Stepwise mutations in a minibinder for a hemerythrin-like protein

The target is a hemerythrin-like domain-containing protein from Gammaproteobacteria.

Target sequence: MTTIDDLHSQNHEILELSRVLNYLISDRLICDTCTAKDVFFAYMDSARKHLEQEDREIYAPLLTKGDKNCRQVADRFMSGSREIKRMIDHHMKRWTRPGRQELRIADHDGFISETQELTRLMEDRIVDEAEKLYPMIRKLTGNEIRAH

Starting binder sequence: MEEFIEELKNNKDITDYELLREIFKNADDELFEAVAKAVKGSEDKFGILRFIQKSAVYAKKLAESEEEKEKIDEVQKRFVFAFVDVLRELSKQ

Predicted structure:
């Protein structure tokens, strides 16, 4: 059973990982360490899994029990989720070795810039989830999100 | 450990690389708890993170074996994820 509190906890972890990740990659001495790599993959995995769990589990109340505004909000957030997941996939293809948890950073400035852009978009979404999406869901189902 | 924590709190440049090697090689739960307390009380938490990460890089340069380098990497990673946990704890308050 997924709860709104669980989703907030995931978002807090993703936010803190993004702050640490961006700090680690900005220092060239530190960016090439195993630790920076581990944080990079932890962030991307956590962000993707969060969005996938939401796609599977949280939109049904808005689509079936909500009014027209709830359905429009659900559609917007589902579209945003798809876009961010696509950006994560593109980012992983560009900067990692296929089938391995290895970074391949030939262009450090480009890696930093693209990672910062991606984390900023995810951070913006996390704010929107807390301020708009989750309150609407909580009003319809309470903290425990019921599929039906 | 006390000297390391004092330098960490002051965000000073790293000067005693052999001390750093010994600290990372022998890191235990007491050290991680002391660092977590220092992070919680710091006005410059990311400065502490930078100090710790650079300390690990320099300690690793003095490592005498691949096994020691792997230990230092494990300690460095544990510090980073402990740092993340501290930030999450504080954000709930």
């Amino acid at each position: 059973m997924t709860t709104i509190d669980d989703l907030h906890s995931q978002n807090h972890e993703i936010l803190e990982l993004s702050r640490v990740l961006n700090y680690l990659i900005s220092d060239r001495l530190i960016c090439d360490t195993c630790t920076a790599k581990d944080v990079f993959f932890a962030y991307m995995d956590s962000a993707r899994k969060h969005l996938e769990q939401e796609d599977r589990e949280i939109y049904a109340p808005l689509l079936t029990k909500g009014d027209k505004n709830c359905r429009q909000v659900a559609d917007r957030f589902m579209s945003g989720s798809r876009e961010i997941k696509r950006m994560i996939d593109h980012h992983m293809k560009r900067w990692t070795r296929p089938g391995r948890q290895e970074l391949r950073i030939a262009d450090h400035d480009g890696f930093i810039s693209e990672t910062q852009e991606l984390t900023r978009l995810m951070e913006d979404r996390i704010v929107d989830e807390a301020e708009k999406l989750y309150p609407m869901i909580r009003k319809l189902t309470g903290n425990e999100i019921r599929a039906h | 450990m006390e000297e390391f924590i004092e330098e960490l709190k002051n965000n000073k440049d790293i000067t005693d690389y052999e001390l750093l090697r010994e600290i990372f090689k022998n890191a235990d739960d007491e050290l991680f708890e002391a660092v977590a307390k220092a992070v919680k009380g710091s006005e410059d938490k990311f400065g502490i993170l930078r100090f710790i990460q650079k300390s690990a890089v320099y300690a690793k340069k003095l490592a005498e074996s691949e096994e020691e380098k792997e230990k230092i990497d494990e300690v460095q990673k544990r510090f980073v994820f402990a740092f993340v946990d501290v930030l999450r704890e504080l954000s709930k308050q």

All structures and binding outcomes here come from prediction, not measurement.

Step 1 puts isoleucine in place of the binder's Phe81, a helix 5 residue that rests against the target's Asp38, Val39 and Ala42. Carrying this mutation, the binder is predicted to bind less well than the reference, meaning the best design so far, here the starting one. The variant cannot be placed reliably on the target, so its contacts are unknown. Isoleucine may lack the reach and flat face of the ring. Phe81 stays.

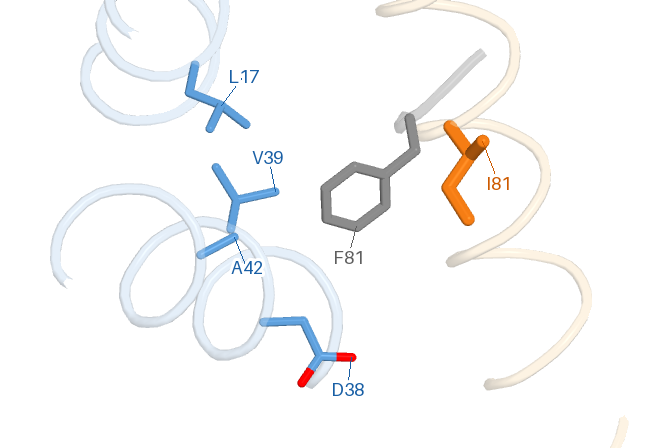
Isoleucine in place of Phe81 near the target's Leu17, Asp38, Val39 and Ala42, with the old side chain gray, the new one orange and target residues blue. Each close-up shows one of several predicted models, with close polar atoms joined by dashes; some don't hold up in repeat predictions, and the text doesn't count them.

Step 2 tries methionine in place of Lys77, also on the binder's helix 5, where the lysine forms a salt bridge with the target's Asp38. The methionine variant is predicted to perform worse than the reference. Again, no trustworthy bound arrangement emerges. Methionine is similar in length but uncharged, so losing the partner for Asp38 is the likely cost. The mutation is dropped.

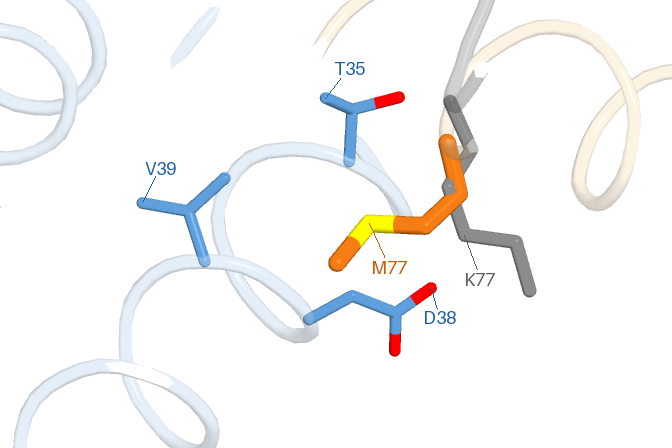
Methionine in place of Lys77, with the target's Thr35, Asp38 and Val39.

Step 3 puts arginine in place of the same Lys77, the partner of the target's Asp38. As a result, predicted affinity rises sharply. Arginine keeps both the packing and the salt bridge with Asp38. Its longer reach and flat guanidinium group, which can hydrogen bond to both oxygens of a carboxylate, probably make a better version of the same interaction. The Arg77 design becomes the reference.

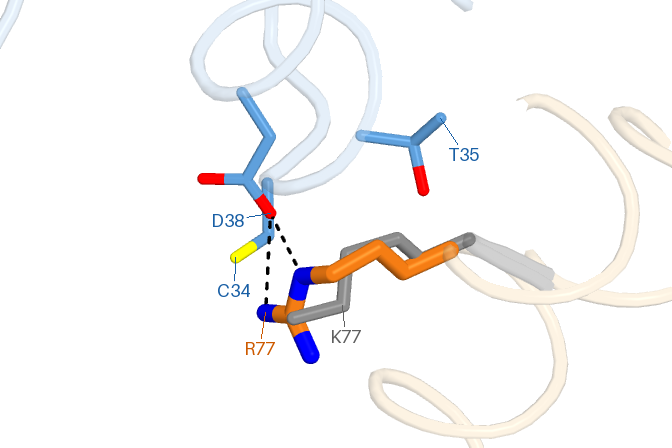
Arginine in place of Lys77, with the target's Cys34, Thr35 and Asp38.

Step 4 is glycine in place of Arg50 on the binder's helix 4. This arginine lies against the target's Tyr23, though its starting salt bridge to the target's Asp27 is absent in the reference. The mutation yields a tighter binder in the prediction. Gly50 only grazes the target's Tyr23 and Ile30, so new contacts hardly explain the gain. Glycine usually destabilizes a helix, but removing bulk here may let the surrounding residues settle better. Gly50 is carried forward.

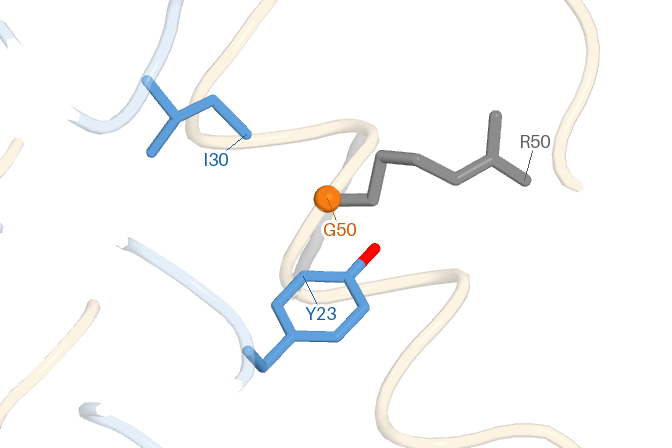
Glycine in place of Arg50, with the target's Tyr23 and Ile30.

Step 5 puts tryptophan in place of that Gly50, which just brushes the target's Tyr23 and Ile30. With it, the binder's modelled binding is weaker than the reference's. The indole does lie against Tyr23, but the binder's Val57 loses contact with the target's Leu29. As with arginine, a large side chain here seems to prop helix 4 away from its best fit. Glycine stays.

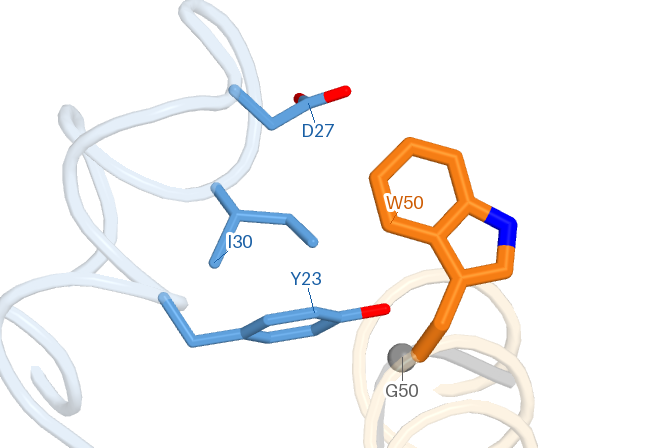
Tryptophan in place of Gly50, with the target's Tyr23, Asp27 and Ile30.

Step 6 tries valine in place of the binder's Phe81, the ring covering the target's Asp38, Val39 and Ala42. This variant is predicted to perform far worse than the reference. Val81 makes no lasting contact. The binder's Val80 also loses the target's Val39, and its Val84 loses Leu17 and Val20. Its Arg77 gains the target's Cys34 and Thr35 but comes near the similarly charged Lys37. Together with the isoleucine result, this suggests that short, branched side chains cannot hold this part of helix 5 in position. Phe81 is retained.

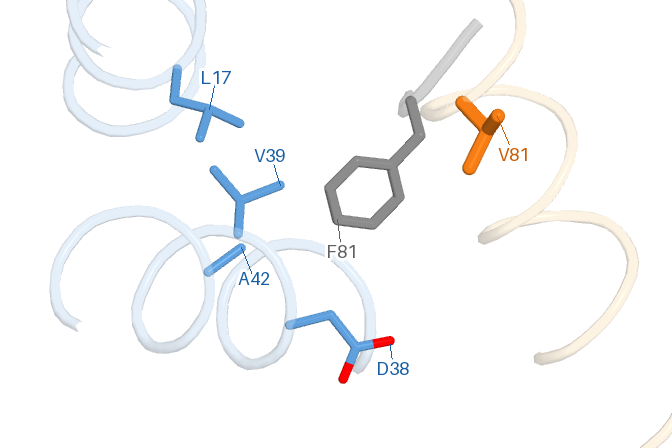
Valine in place of Phe81, with the target's Leu17, Asp38, Val39 and Ala42.

Step 7 is tryptophan in place of Phe83, which reaches from the binder's helix 5 to the target's Val20. Predicted affinity falls steeply as a result. Trp83 has no consistent partner on the target, and the binder's Val80 comes off the target's Val39. The larger ring system probably cannot fit where the phenyl ring sits. The reference is unchanged.

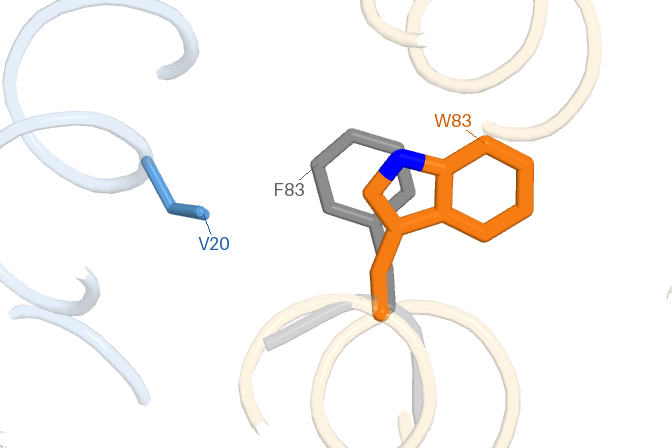
Tryptophan in place of Phe83, with the target's Val20.

Step 8 puts glutamate in place of the binder's Val80, on helix 5 against the target's Thr35 and Val39. This yields a much looser binder in the model. No reliable complex is obtained. Glutamate would bring extra length and a charge into largely nonpolar surroundings, and either could be costly. Val80 stays.

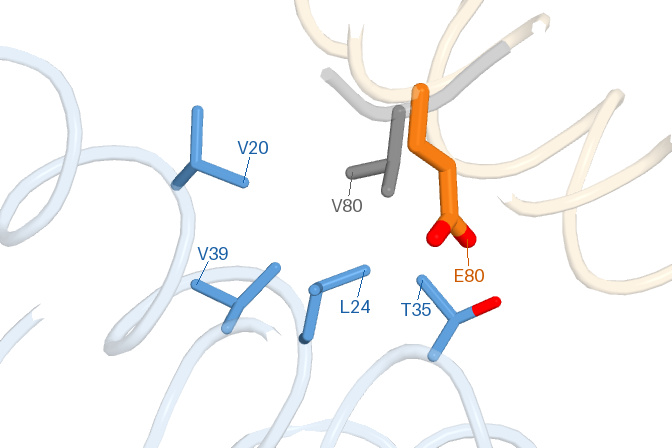
Glutamate in place of Val80, overlaid on the earlier design's pose, with the target's Val20, Leu24, Thr35 and Val39.

Step 9 tries methionine in place of Val84, which sits on the binder's helix 5 against the target's Leu17 and Val20. Carrying it, the binder is expected to bind more weakly than the reference. Met84 keeps Leu17 but loses Val20. The binder's Val80 and Phe81 both lose the target's Val39, and its Leu49 loses Tyr23. Its Gln53 gains the target's Thr35, while its Arg77 gains Cys34 and again approaches the positive Lys37. Such scattered changes suggest that the longer side chain shifts the whole binder. The mutation is not kept.

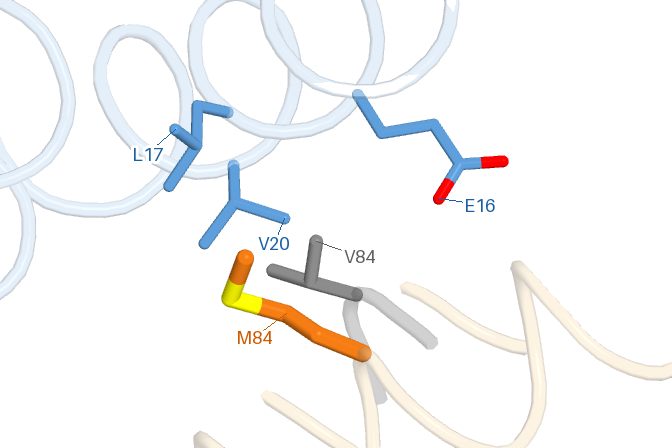
Methionine in place of Val84, with the target's Glu16, Leu17 and Val20.

Step 10 is aspartate in place of Leu87, further along the binder's helix 5, where it leans on the target's Glu16. The aspartate variant is computed to perform far worse than the reference. Asp87 forms a salt bridge with the target's Arg19, but remains against the negative Glu16. The binder's Arg77, Val80 and Val84 lose packing with the target's Asp38, Val39 and Val20, respectively. Repulsion and lost nonpolar contact probably outweigh the new ion pair. Leu87 stays.

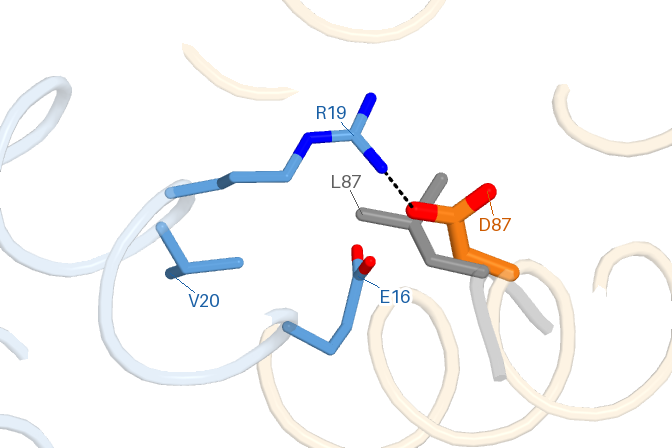
Aspartate in place of Leu87, with the target's Glu16, Arg19 and Val20.

Step 11 combines isoleucine in place of Leu49, tyrosine in place of Phe81 and glutamine in place of Ser91. Leu49, on the binder's helix 4, contacts the target's Tyr23 and Leu24. On helix 5, Phe81 covers the target's Asp38, Val39 and Ala42, and Ser91 skims its His12 and Glu16. With all three mutations, predicted affinity drops greatly. The binder's placement becomes uncertain. Branching at position 49 or an added hydroxyl at 81 could disturb packing, but no single mutation can be blamed. None is carried forward.

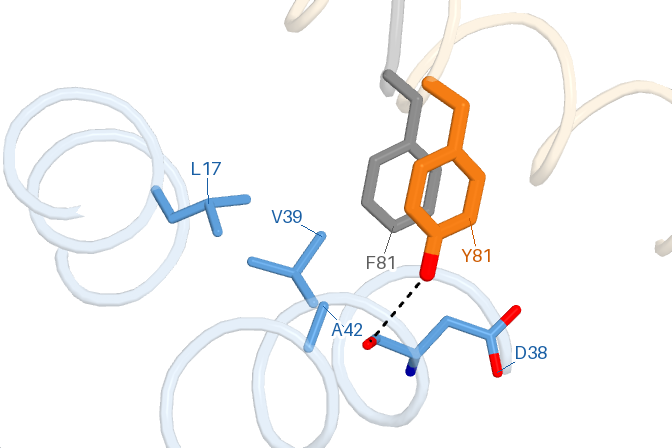
Tyrosine in place of Phe81, with the target's Leu17, Asp38, Val39 and Ala42.

Step 12 puts isoleucine in place of the binder's Val80, next to the target's Thr35 and Val39. The mutation yields a far looser predicted binder. There is no dependable bound structure to inspect. Isoleucine is nonpolar and just one carbon larger than valine, so this and the glutamate result both point to a shortage of room. The reference keeps valine.

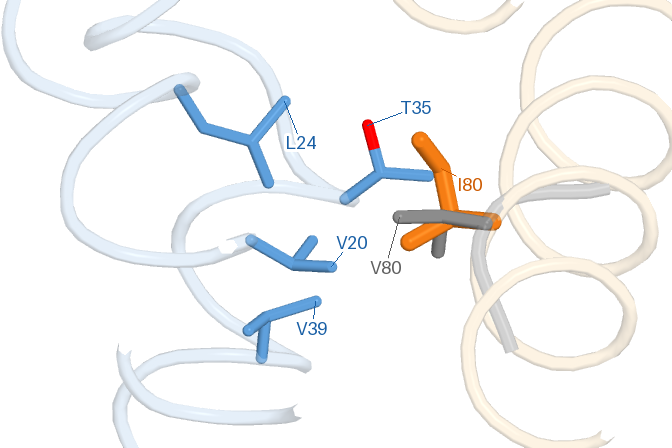
Isoleucine in place of Val80, with the target's Val20, Leu24, Thr35 and Val39.

Step 13 tries lysine in place of Arg88, near the end of the binder's helix 5. In the reference, this arginine touches the target's Glu13 and Glu16 without the salt bridge it had at the start. Carrying lysine, the binder is predicted to bind better. Lys88 keeps both contacts and restores the salt bridge to Glu13. The shorter side chain may place its charge better here, whereas position 77 favors arginine. The Lys88 design becomes the reference.

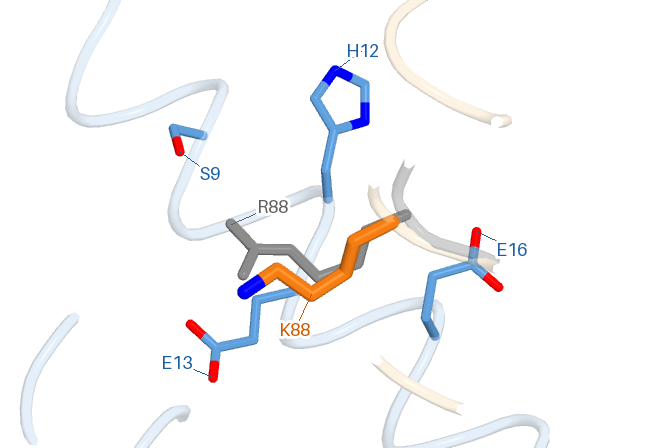
Lysine in place of Arg88, with the target's Ser9, His12, Glu13 and Glu16.

Step 14 is valine in place of Gln53, which extends from the binder's helix 4 to the target's Leu24 and Ile30. In the prediction, this variant performs worse than the reference. Val53 keeps Ile30 but loses Leu24. The binder's Gln76 gains a hydrogen bond to the target's Thr35, while its Arg77 loses a backbone hydrogen bond to that threonine and its Val80 loses the target's Val39. Valine suits the nonpolar setting but is probably too short to span it. The mutation is dropped.

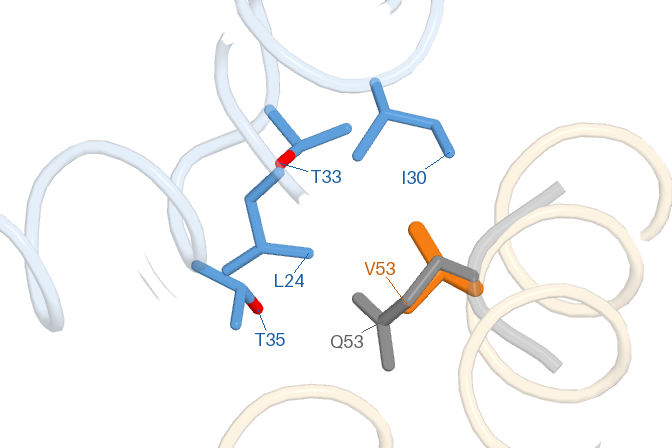
Valine in place of Gln53, with the target's Leu24, Ile30, Thr33 and Thr35.

Step 15 combines tyrosine in place of Phe51, methionine in place of Gln53 and alanine in place of Val80. The binder's Phe51, on helix 4, has no regular contact with the target. Its Gln53 touches the target's Leu24 and Ile30, and its Val80 touches Thr35 and Val39. As a result of the three mutations, predicted affinity increases. Tyr51 likewise stays out of the interface, Met53 keeps Leu24 and Ile30, and Ala80 only brushes Thr35 and Val39. The binder's Gln76 gains contact with the target's Thr33 and a hydrogen bond to Thr35. Methionine plausibly supplies glutamine's reach without its polarity, and alanine may relieve crowding, but the credit cannot be divided. All three are kept.

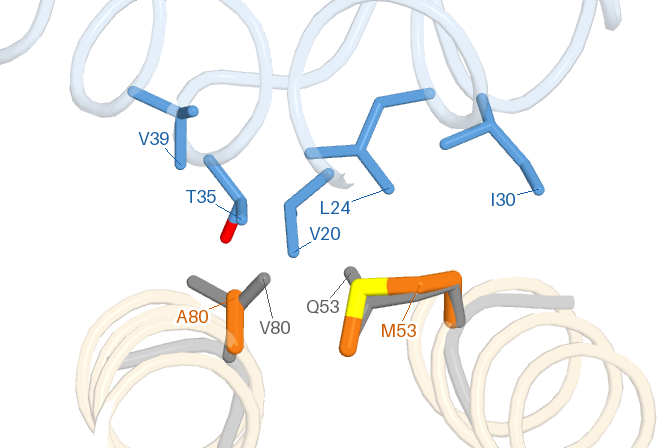
Methionine in place of Gln53 and alanine in place of Val80, with the target's Val20, Leu24, Ile30, Thr35 and Val39.

That design is the best overall, carrying Gly50, Tyr51, Met53, Arg77, Ala80 and Lys88. It is predicted to bind far better than the starting binder, and its interface is modelled with confidence.

Final binder sequence: MEEFIEELKNNKDITDYELLREIFKNADDELFEAVAKAVKGSEDKFGILGYIMKSAVYAKKLAESEEEKEKIDEVQRRFAFAFVDVLKELSKQ

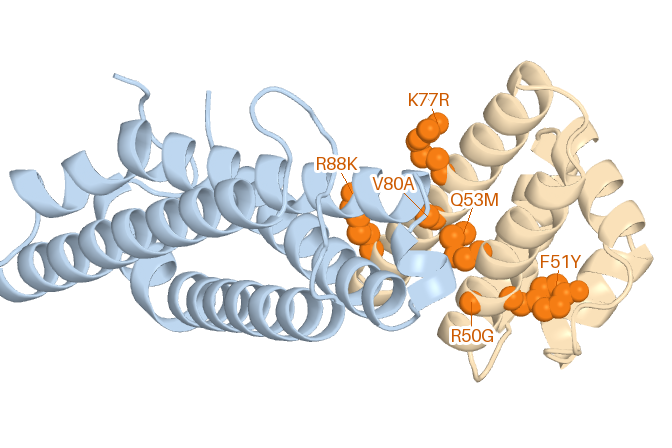
The final complex, with the target pale blue, the binder pale orange and side chains that differ from the start as orange spheres.

For this target, the predictions favor two binder helices laid over a largely nonpolar surface, with positive charges meeting the acidic residues around it. On helix 5, they favor arginine at 77 for the target's Asp38 and lysine at 88 for its Glu13. Between these, they favor phenylalanine at 81 over the target's Asp38, Val39 and Ala42, phenylalanine at 83 against Val20, compact valine at 84 against Leu17 and Val20, and leucine at 87 beside Glu16. Position 80 seems to need a side chain no larger than valine.

On helix 4, the predictions favor glycine at 50 and a long side chain at 53 that reaches both Leu24 and Ile30 of the target. The binder's Phe46 and Leu49 cover the target's Tyr23, its Lys54 pairs with Asp27, and its Val57 meets Leu29, though none of these is tested by a single mutation.

The predictions argue against extra bulk at binder positions 50, 80, 83 and 84, short branched residues at 53 and 81, losing the charge at 77, and acidic residues at 80 or 87.